Researcher: The target is a DM13 domain-containing protein from Hymenobacter, and the binder is a small designed protein of 91 residues. How does the starting design sit?
Target sequence: MPQLLKYLPLLGLLAAGSTACSSHDDAADPQPAAVTDPATLTTLKTGSVVAQGGTSSKGTLLVARNAAGKELVRLNPDFMTEFHTGSVAIYLARSADQIRVQRAANPANVLKVGVITQNGLQDLVYEGSHAGFTHVVLYCEAAQYNFGAAELK
Starting binder sequence: QVVVKGREFEVEGIKYYIFARAEVTGDIVNELIVILSLVDTNEVIVEMKAKDIKKEEAEKKVYEELKKEIPGLKEEDLPEGAIIKEEEEEN

Predicted complex (target, then binder):
């Protein structure tokens, strides 16, 4: 199982690579990666989730750099949110405000780092840098509503 | 003003979750998003959007859309006003 995830980052369901901009969620959205050995991560920021939208969102996360020099958001084992309305997007953002509002004001106010469908330990490797962002925000695209946010410290 | 609601309900032994986000000005719903899913699987089975409709029409439209997917749905399963309220604000 871990070897399959290591060698097949898209598992055949998502044909396009994750590095290109795309209008398709399957092609453009980073999928959760196989969990990287914690000993090889450099922690850059940490945060605790404060629930929004009446959800049960909670837990902790971090922003780190892996051995290849790419940044990632790690959702720790205590991380949880709700999936009643489908998947949840994970954003870096300049505030805890609604993602749809921040994005509409300026697309550069947010950076989509991944989409999740389950709780617990997950790594979301993304292109770019956390620099200039102050929060990780949990956002349901279908509902166009925040489920929670974590201030990065 | 923004109204956000989520709730479970059951029809003929099947558990559903309904979520609604409404942006309301007076008696007009400027934007409405409604999502219906199956509780046991989180599978989304209805995704409805509407713009610039009256609140009363919005409630009835939601009911009619859900009834297409849940033939046994009754109006009492979705009490009037349960999806859209004027008093919740989100920024």
């Amino acid at each position: 199982m871990p070897q399959l995830l290591k060698y097949l980052p898209l598992l055949g369901l998502l044909a396009a690579g994750s590095t290109a901009c795309s209008s398709h969620d399957d092609a453009a959205d980073p999928q959760p990666a196989a969990v990287t050995d914690p000993a090889t991560l450099t922690t850059l920021k940490t945060g605790s989730v404060v629930a929004q939208g009446g959800t049960s969102s909670k837990g902790t996360l971090l922003v780190a750099r892996n051995a290849a020099g790419k940044e990632l958001v790690r959702l720790n084992p205590d991380f949880m949110t709700e999936f009643h309305t489908g998947s949840v997007a994970i954003y870096l953002a300049r505030s805890a405000d609604q993602i749809r509002v921040q994005r509409a004001a300026n697309p550069a106010n947010v950076l989509k780092v991944g989409v999740i469908t389950q709780n617990g330990l997950q790594d979301l490797v993304y292109e770019g840098s956390h620099a200039g962002f102050t929060h990780v925000v949990l956002y349901c695209e279908a509902a166009q509503y925040n489920f929670g946010a974590a201030e990065l410290k | 003003q923004v109204v956000v609601k989520g709730r479970e309900f059951e029809v003929e032994g099947i558990k559903y979750y309904i979520f609604a986000r409404a942006e309301v000005t007076g008696d007009i719903v400027n934007e409405l998003i409604v999502i219906l899913s199956l509780v046991d699987t989180n599978e989304v089975i209805v995704e409805m959007k509407a713009k610039d409709i009256k609140k009363e029409e919005a409630e009835k439209k939601v009911y009619e859309e859900l009834k297409k997917e849940i033939p046994g749905l009754k109006e009492e399963d979705l009490p009037e006003g349960a999806i859209i309220k004027e008093e919740e604000e989100e920024n």

Modeller: It lays a sheet against target loops around Phe83 to Gly86 and Ala142 to Ala143, plus the strand residues Gln144 and Tyr145. Structures and binding outcomes alike are a model's computations; nothing here is measured.

In the binder, Val4 on strand 1 rests on target Tyr145. On strand 2, Tyr17 covers His84, Phe19 lies on Thr85 and Ala143, and Arg21 touches Tyr145 and hydrogen-bonds to the backbone of Ala143, despite sitting near the like-charged Arg100. On strand 3, Ile33 and Ile35 cover the Ala142 to Gln144 stretch, with Ile35 also on Thr85, while Ser37 hydrogen-bonds to the backbone of His84. In the following loop, Asn42 meets Phe83 and Val44 meets Thr85.

Researcher: Take Phe19 to Ile, Arg21 to Lys and Ile33 to Leu together. Do they hurt the binder's binding?

Modeller: Yes, binding is predicted to be far worse, so the parent sequence stays as it is. All three positions touch the target in the parent sequence, but the model finds no placement of the new design reliable enough to read contacts from. One plausible factor is the loss of Phe19's aromatic ring, though the design cannot separate the three replacements.

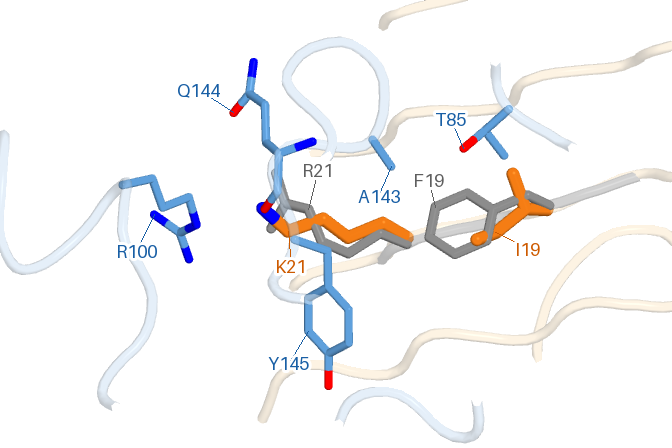
Phe19 to Ile and Arg21 to Lys near target Thr85, Arg100, Ala143, Gln144 and Tyr145, with old side chains gray, new ones orange and the target's residues blue. The close-ups each come from a single predicted structure, whose polar contacts are dashed; only those that persist from model to model count as bonds in the text.

Researcher: Could I trouble you to assess whether Tyr17 to Glu, with Glu90 to Asp, makes a better or a worse binder?

Modeller: A far worse one, by prediction, and the parent sequence is kept. Glu90 is in a loop with no steady target contact. Tyr17, on strand 2, covers target His84. Glu swaps that aromatic surface for a negative charge, in a site that also contains the target's acidic Glu82, so repulsion may contribute. The new pose is too uncertain to confirm it.

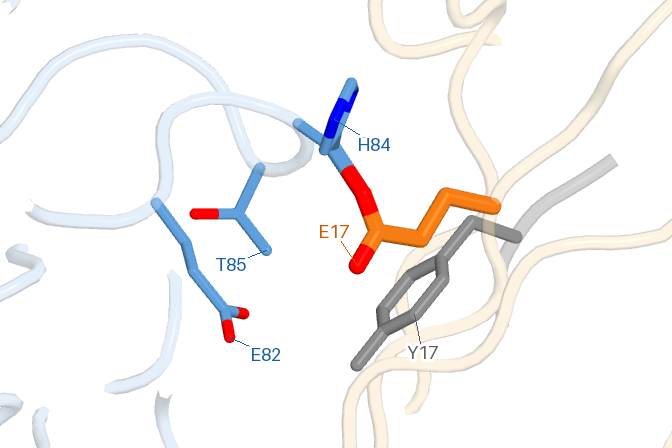
Tyr17 to Glu, shown with target residues Glu82, His84 and Thr85.

Researcher: If Phe19 to Val and Ser37 to Arg went into the parent sequence, would the complex be more or less stable?

Modeller: Much less stable, according to the model; the parent sequence stands. Phe19 loses its ring, and Ser37, whose side chain hydrogen-bonds to the backbone of target His84, becomes long and charged. Arg may simply be too bulky where a small hydroxyl fits. No trustworthy pose emerges, and the two effects remain entangled.

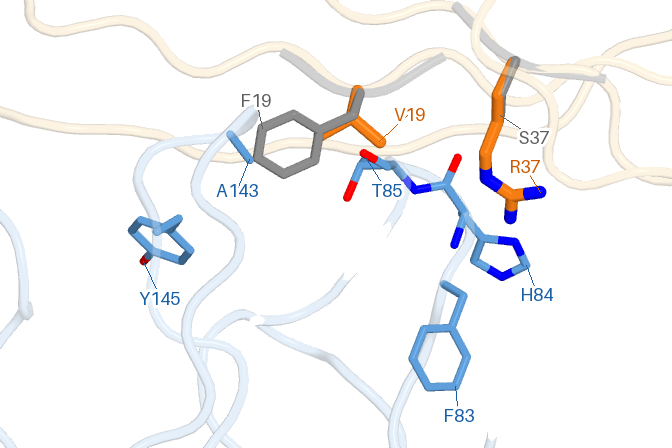
Phe19 to Val and Ser37 to Arg near target Phe83, His84, Thr85, Ala143 and Tyr145.

Researcher: Do Val4 to Ile, Tyr17 to Asp and Asn91 to Thr leave the binding affinity intact?

Modeller: No, affinity is predicted to drop, and the parent sequence is retained. Asn91 has no steady contact with the target. Val4 to Ile is a mild change, still greasy, opposite target Tyr145. Tyr17 to Asp is more drastic, again putting an acid in place of the ring over His84, and is the likelier source of trouble. That is an inference, since the pose is unreliable.

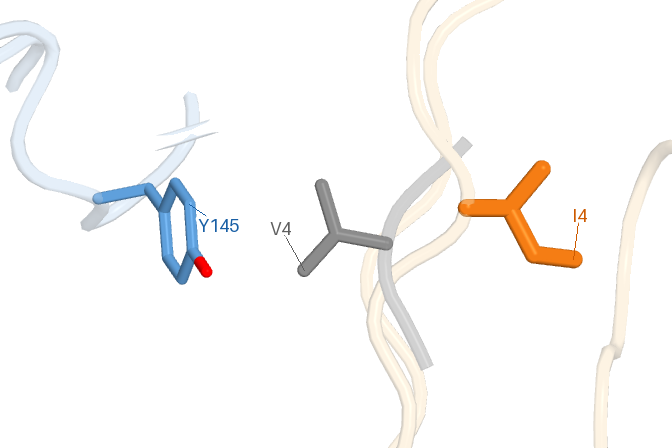
Val4 to Ile beside target Tyr145.

Researcher: Say what Val39 to Leu and Glu47 to Gln do to the interaction with the target.

Modeller: They are predicted to tighten it, and this design becomes the parent sequence. Val39, in the loop after strand 3, makes no steady contact; Leu39 reaches target His84, perhaps because its side chain is larger. The unchanged Asn42 now meets His84 too. On strand 4, residue 47 stays at the fringe of Ala142 as either Glu or Gln. The gain belongs to the pair, as neither is tested alone.

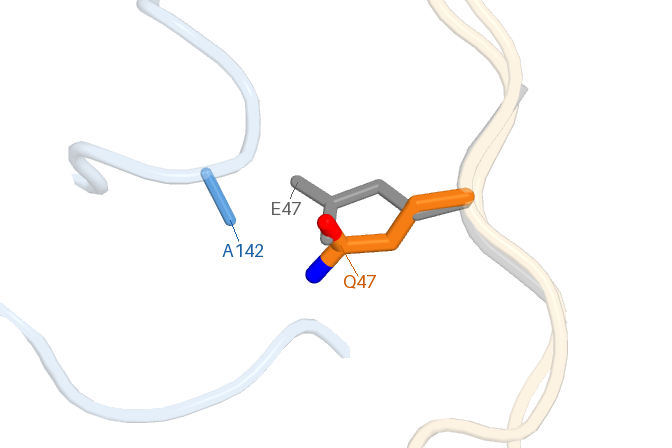
Glu47 to Gln near target Ala142.

Researcher: On this new parent sequence, do Glu31 to Asp and Lys49 to Arg hurt binding?

Modeller: No, binding is predicted to be essentially unchanged, and the parent sequence is not replaced. On strand 3, Glu31 forms a salt bridge with target Arg100; Asp31 makes no steady contact, probably because it is shorter. On strand 4, Lys49 only grazes Gln144, whereas Arg49 hydrogen-bonds to it. That gain may offset the lost salt bridge, along with Val4's lost contact with Gly53 and Arg21's lost bond to the Ala143 backbone.

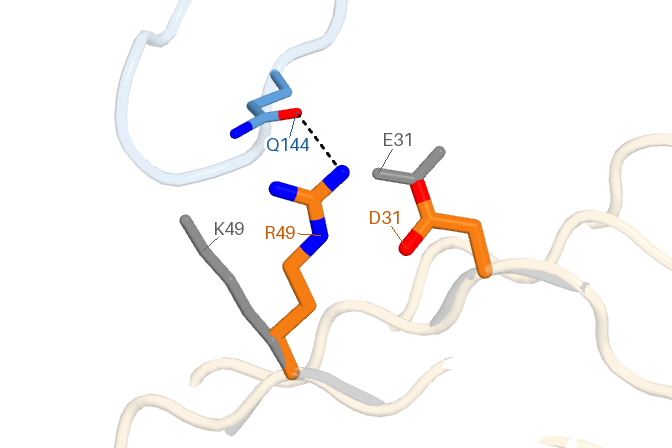
Glu31 to Asp and Lys49 to Arg, with target Gln144 drawn.

Researcher: Do Gly6 to Asn, Glu43 to Arg and Leu78 to Ile turn the parent sequence into a better or a worse binder?

Modeller: A better one, the model predicts, and it is carried forward as the parent sequence. Gly6, on strand 1, has no side chain to offer; Asn6 hydrogen-bonds to the backbone of target Gly54. Phe19 also gains contact with Tyr145. Residues 43 and 78, both in loops, touch nothing steadily before or after. The new polar contact is a reasonable explanation, but not an isolated one.

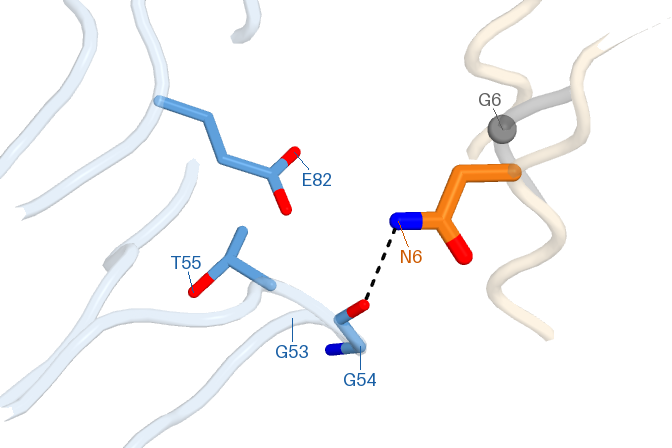
Gly6 to Asn near target Gly53, Gly54, Thr55 and Glu82.

Researcher: If Asn6 to Lys, Ile33 to Glu and Ile35 to Phe went in, would the complex be more or less stable?

Modeller: Far less stable, by prediction, so the parent sequence remains. Asn6 has its bond to Gly54, while Ile33 and Ile35 form a greasy patch over target Ala142, Ala143 and neighbouring residues. Glu33 would put a charge into that patch, which probably costs binding. With three contact positions altered and no dependable pose, the blame stays shared.

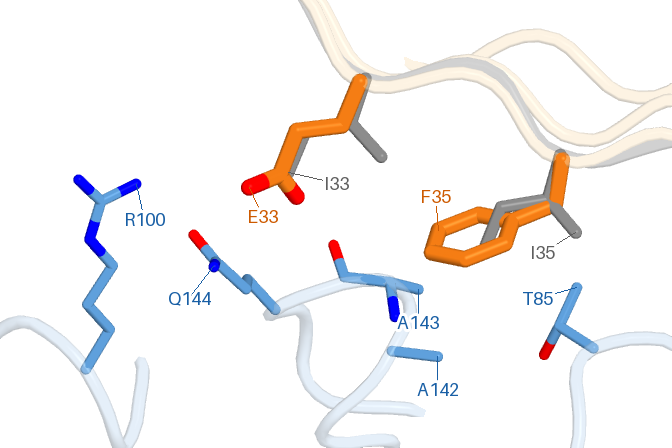
Ile33 to Glu and Ile35 to Phe near target Thr85, Arg100, Ala142, Ala143 and Gln144.

Researcher: Do Lys54 to Pro and Glu80 to Lys leave the affinity intact?

Modeller: Yes, predicted affinity is about the same, and the parent sequence is kept. Lys54, on strand 4, and Glu80, in a loop, have no steady target contact before or after, which fits the small effect. Val2 does pick up target Tyr145, without a clear benefit.

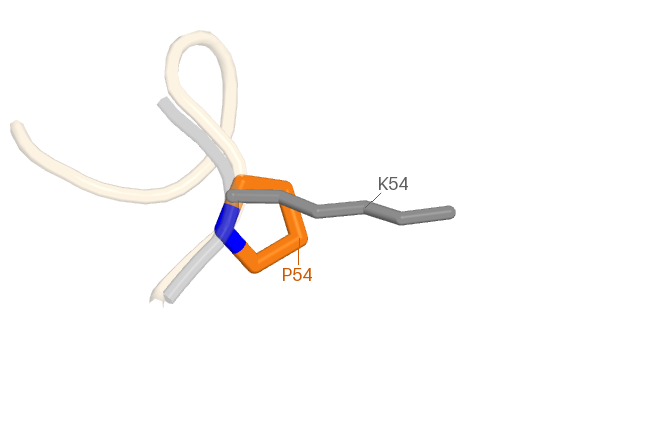
Lys54 to Pro, with no target residue close enough to be drawn.

Researcher: Say what Ile35 to Tyr and Asn42 to Phe do to the interaction.

Modeller: They are predicted to loosen it severely; the parent sequence holds its place. Ile35 sits on target Thr85, Ala142 and Ala143, and Asn42 both touches and hydrogen-bonds to His84. Tyr35 is larger and Phe42 cannot make that side-chain hydrogen bond, so crowding and lost polarity are both possible causes. The model gives no firm pose to choose between them.

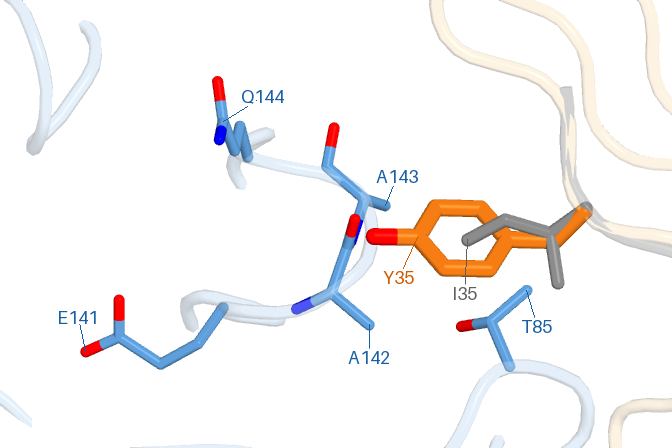
Ile35 to Tyr near target Thr85, Glu141, Ala142, Ala143 and Gln144.

Researcher: Do Ala58 to Val, Glu75 to Ile and Lys85 to Tyr hurt binding?

Modeller: No, it is predicted to stay essentially unchanged, and the parent sequence stays too. Ala58 is in the helix and the others are in loops, all without steady target contact. Elsewhere, contacts trade places: Arg7 bonds to the Gly53 backbone, Arg21 to the Gln144 backbone, and Phe19 reaches Phe147, while Val4 loses Tyr145, Asn6 loses Gly54 and Glu31 loses Arg100. The exchange appears to balance.

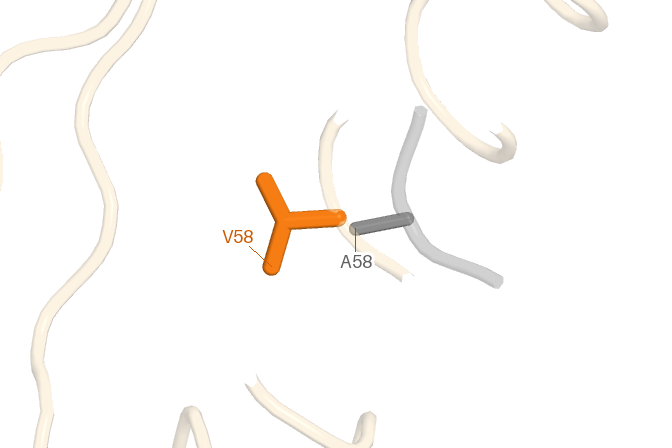
Ala58 to Val, with no target residue near enough to be drawn.

Researcher: Would Ile35 to Asn and Lys49 to Asn make a better or a worse binder?

Modeller: A worse one, by prediction, and the parent sequence is unchanged. Asn35 hydrogen-bonds to the backbone of target Ala142 but gives up Ile35's contacts with Thr85 and Ala143. Asn49 loses Lys49's marginal touch on Ala142 and Gln144. The new hydrogen bond probably does not repay the lost greasy surface, even though Tyr17 and Phe19 find some new neighbours.

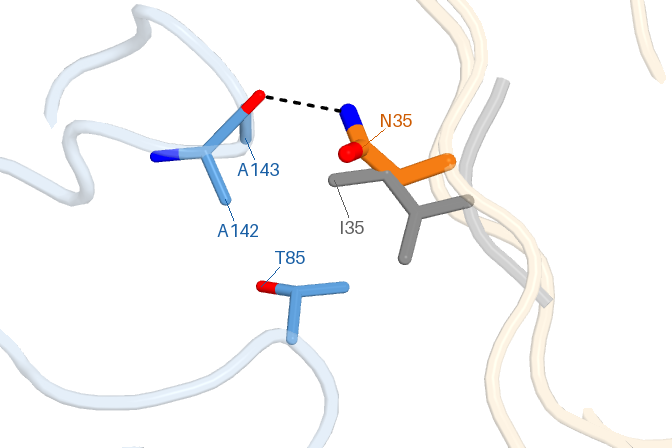
Ile35 to Asn near target Thr85, Ala142 and Ala143.

Researcher: With Asn6 to Phe, Ile35 to Phe and Val44 to Ala, is the complex more or less stable?

Modeller: Far less stable in the prediction, and the parent sequence is retained. Phe6 cannot keep Asn6's side-chain bond to Gly54, Phe35 is bulkier than Ile, and Ala44 offers less surface to target Thr85. Any of these could matter; without a confident pose, they cannot be ranked.

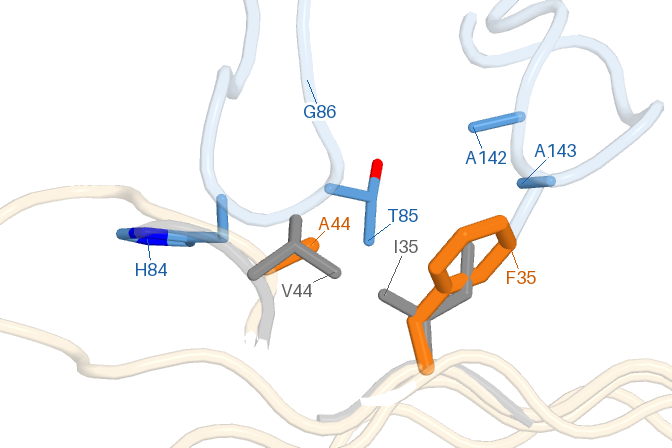
Ile35 to Phe and Val44 to Ala near target His84, Thr85, Gly86, Ala142 and Ala143.

Researcher: Do Glu31 to Ala, Ile35 to Val and Gln47 to Glu leave affinity intact?

Modeller: No, affinity is predicted to drop sharply, so the parent sequence stays. Ala31 cannot form the salt bridge with target Arg100, Val35 is slightly smaller than Ile over Thr85, Ala142 and Ala143, and Glu47 restores the starting residue at the fringe of Ala142. Each change looks modest, and the size of the drop is not explained by contacts, as the pose is unreliable.

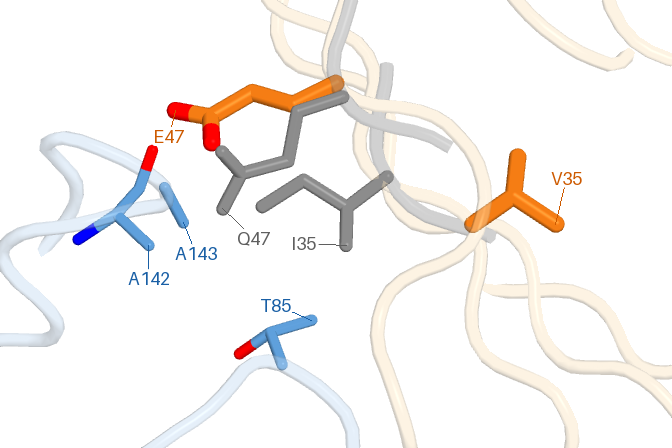
Ile35 to Val and Gln47 to Glu near target Thr85, Ala142 and Ala143.

Researcher: Say what Ala20 to Thr, Ala58 to Val and Glu80 to Lys do to the interaction.

Modeller: They are predicted to tighten it, and this design becomes the parent sequence. None of the three, on strand 2, in the helix and in a loop, touches the target steadily. Val2 gains Tyr145 and Arg21 bonds to the Gln144 backbone, but Asn6 loses its bond to Gly54, and Phe19 and Arg21 leave Tyr145. The contacts do not clearly explain the gain. Val58 and Lys80 each appear in earlier designs of about equal standing; Thr20 is new, but never tested alone.

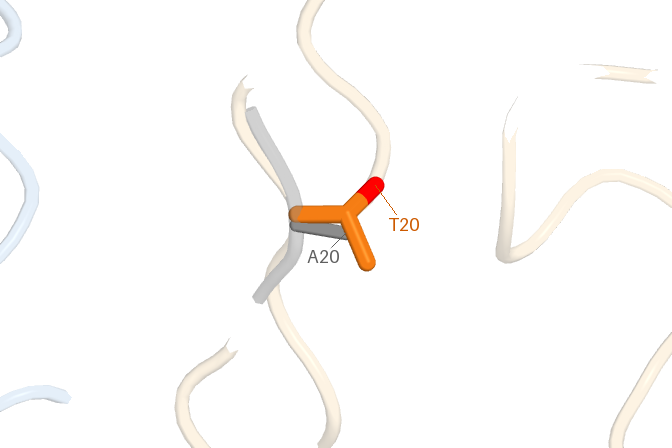
Ala20 to Thr, with no target residue close enough to be drawn.

Researcher: On that parent sequence, do Lys54 to Pro, Glu75 to Ile and Lys85 to Tyr hurt binding?

Modeller: Yes, the model predicts worse binding, and the parent sequence is kept. None of the three contacts the target, yet the pose shifts. Val2 and Val4 leave Tyr145 and Arg21 loses its bond to the Gln144 backbone, while Arg7 bonds to the Gly53 backbone, Tyr17 to Glu82, and Phe19 regains Tyr145. The lost contacts may outweigh the new ones, but why the pose moves is unclear.

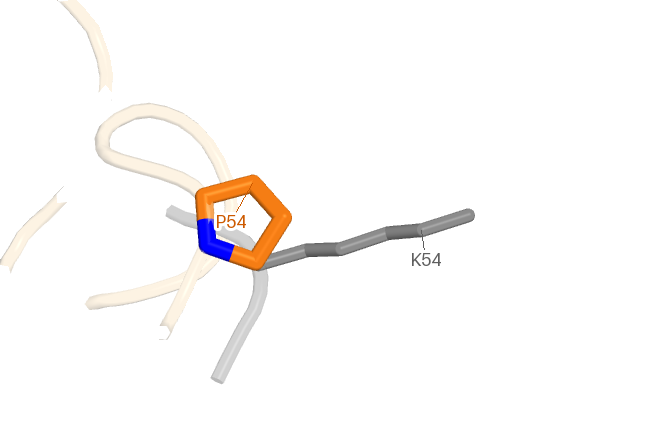
Lys54 to Pro, with no target residue within drawing distance.

Researcher: And Val3 to Ile, Lys54 to Pro and Glu75 to Ile: a better or a worse binder?

Modeller: Neither; it is predicted to stay comparable, and the parent sequence is not replaced. Val3, on strand 1, has no steady target contact, nor do the other two positions. The pose shifts again, this time without a clear cost, and the contacts offer no further explanation.

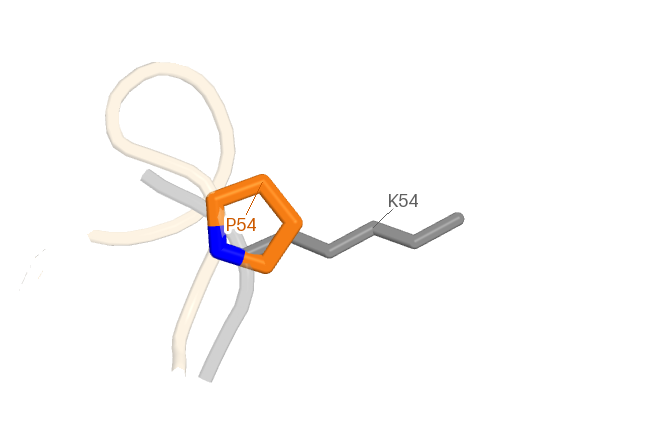
Lys54 to Pro, with no target residue near enough to be drawn.

Researcher: Which sequence stands best overall?

Modeller: The one carrying Gly6 to Asn, Ala20 to Thr, Val39 to Leu, Glu43 to Arg, Glu47 to Gln, Ala58 to Val, Leu78 to Ile and Glu80 to Lys. It is predicted to bind far better than the starting design.
Best binder sequence: QVVVKNREFEVEGIKYYIFTRAEVTGDIVNELIVILSLLDTNRVIVQMKAKDIKKEEVEKKVYEELKKEIPGLKEEDIPKGAIIKEEEEEN

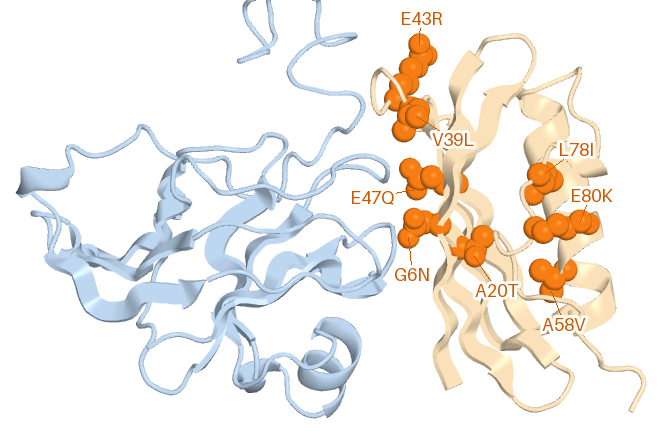
The whole complex, with the target pale blue, the binder pale orange and the side chains that differ from the start shown as orange spheres.

Researcher: What does this target want from a binder?

Modeller: The predictions favor a greasy, well-fitted centre. Ile35 is the clearest case: Phe, Tyr, Asn and Val all accompany losses there, though always alongside other replacements. Ile33 also belongs to this patch, and an acid there looks risky.

Around it, they favor aromatic rings at 17 and 19. Acids at 17 and smaller greasy residues at 19 appear only in losing designs. Small, polar Ser37 and Asn42 suit the His84 region; Arg37 and Phe42 both come with large losses. Val4 and Val44 supply greasy contact with Tyr145 and Thr85, but their replacements are never isolated.

For charge, Arg21 can bond to the target's backbone, and Glu31 pairs with Arg100. That pairing seems helpful rather than essential, since Asp31 loses it without a net cost when Arg49 is present. Asn6 can reach Gly54, though the best design no longer shows that bond.

Away from the interface, replacements may be neutral, helpful or harmful, and contacts often fail to say why. The predictions favor keeping the central contacts and testing outer changes one at a time.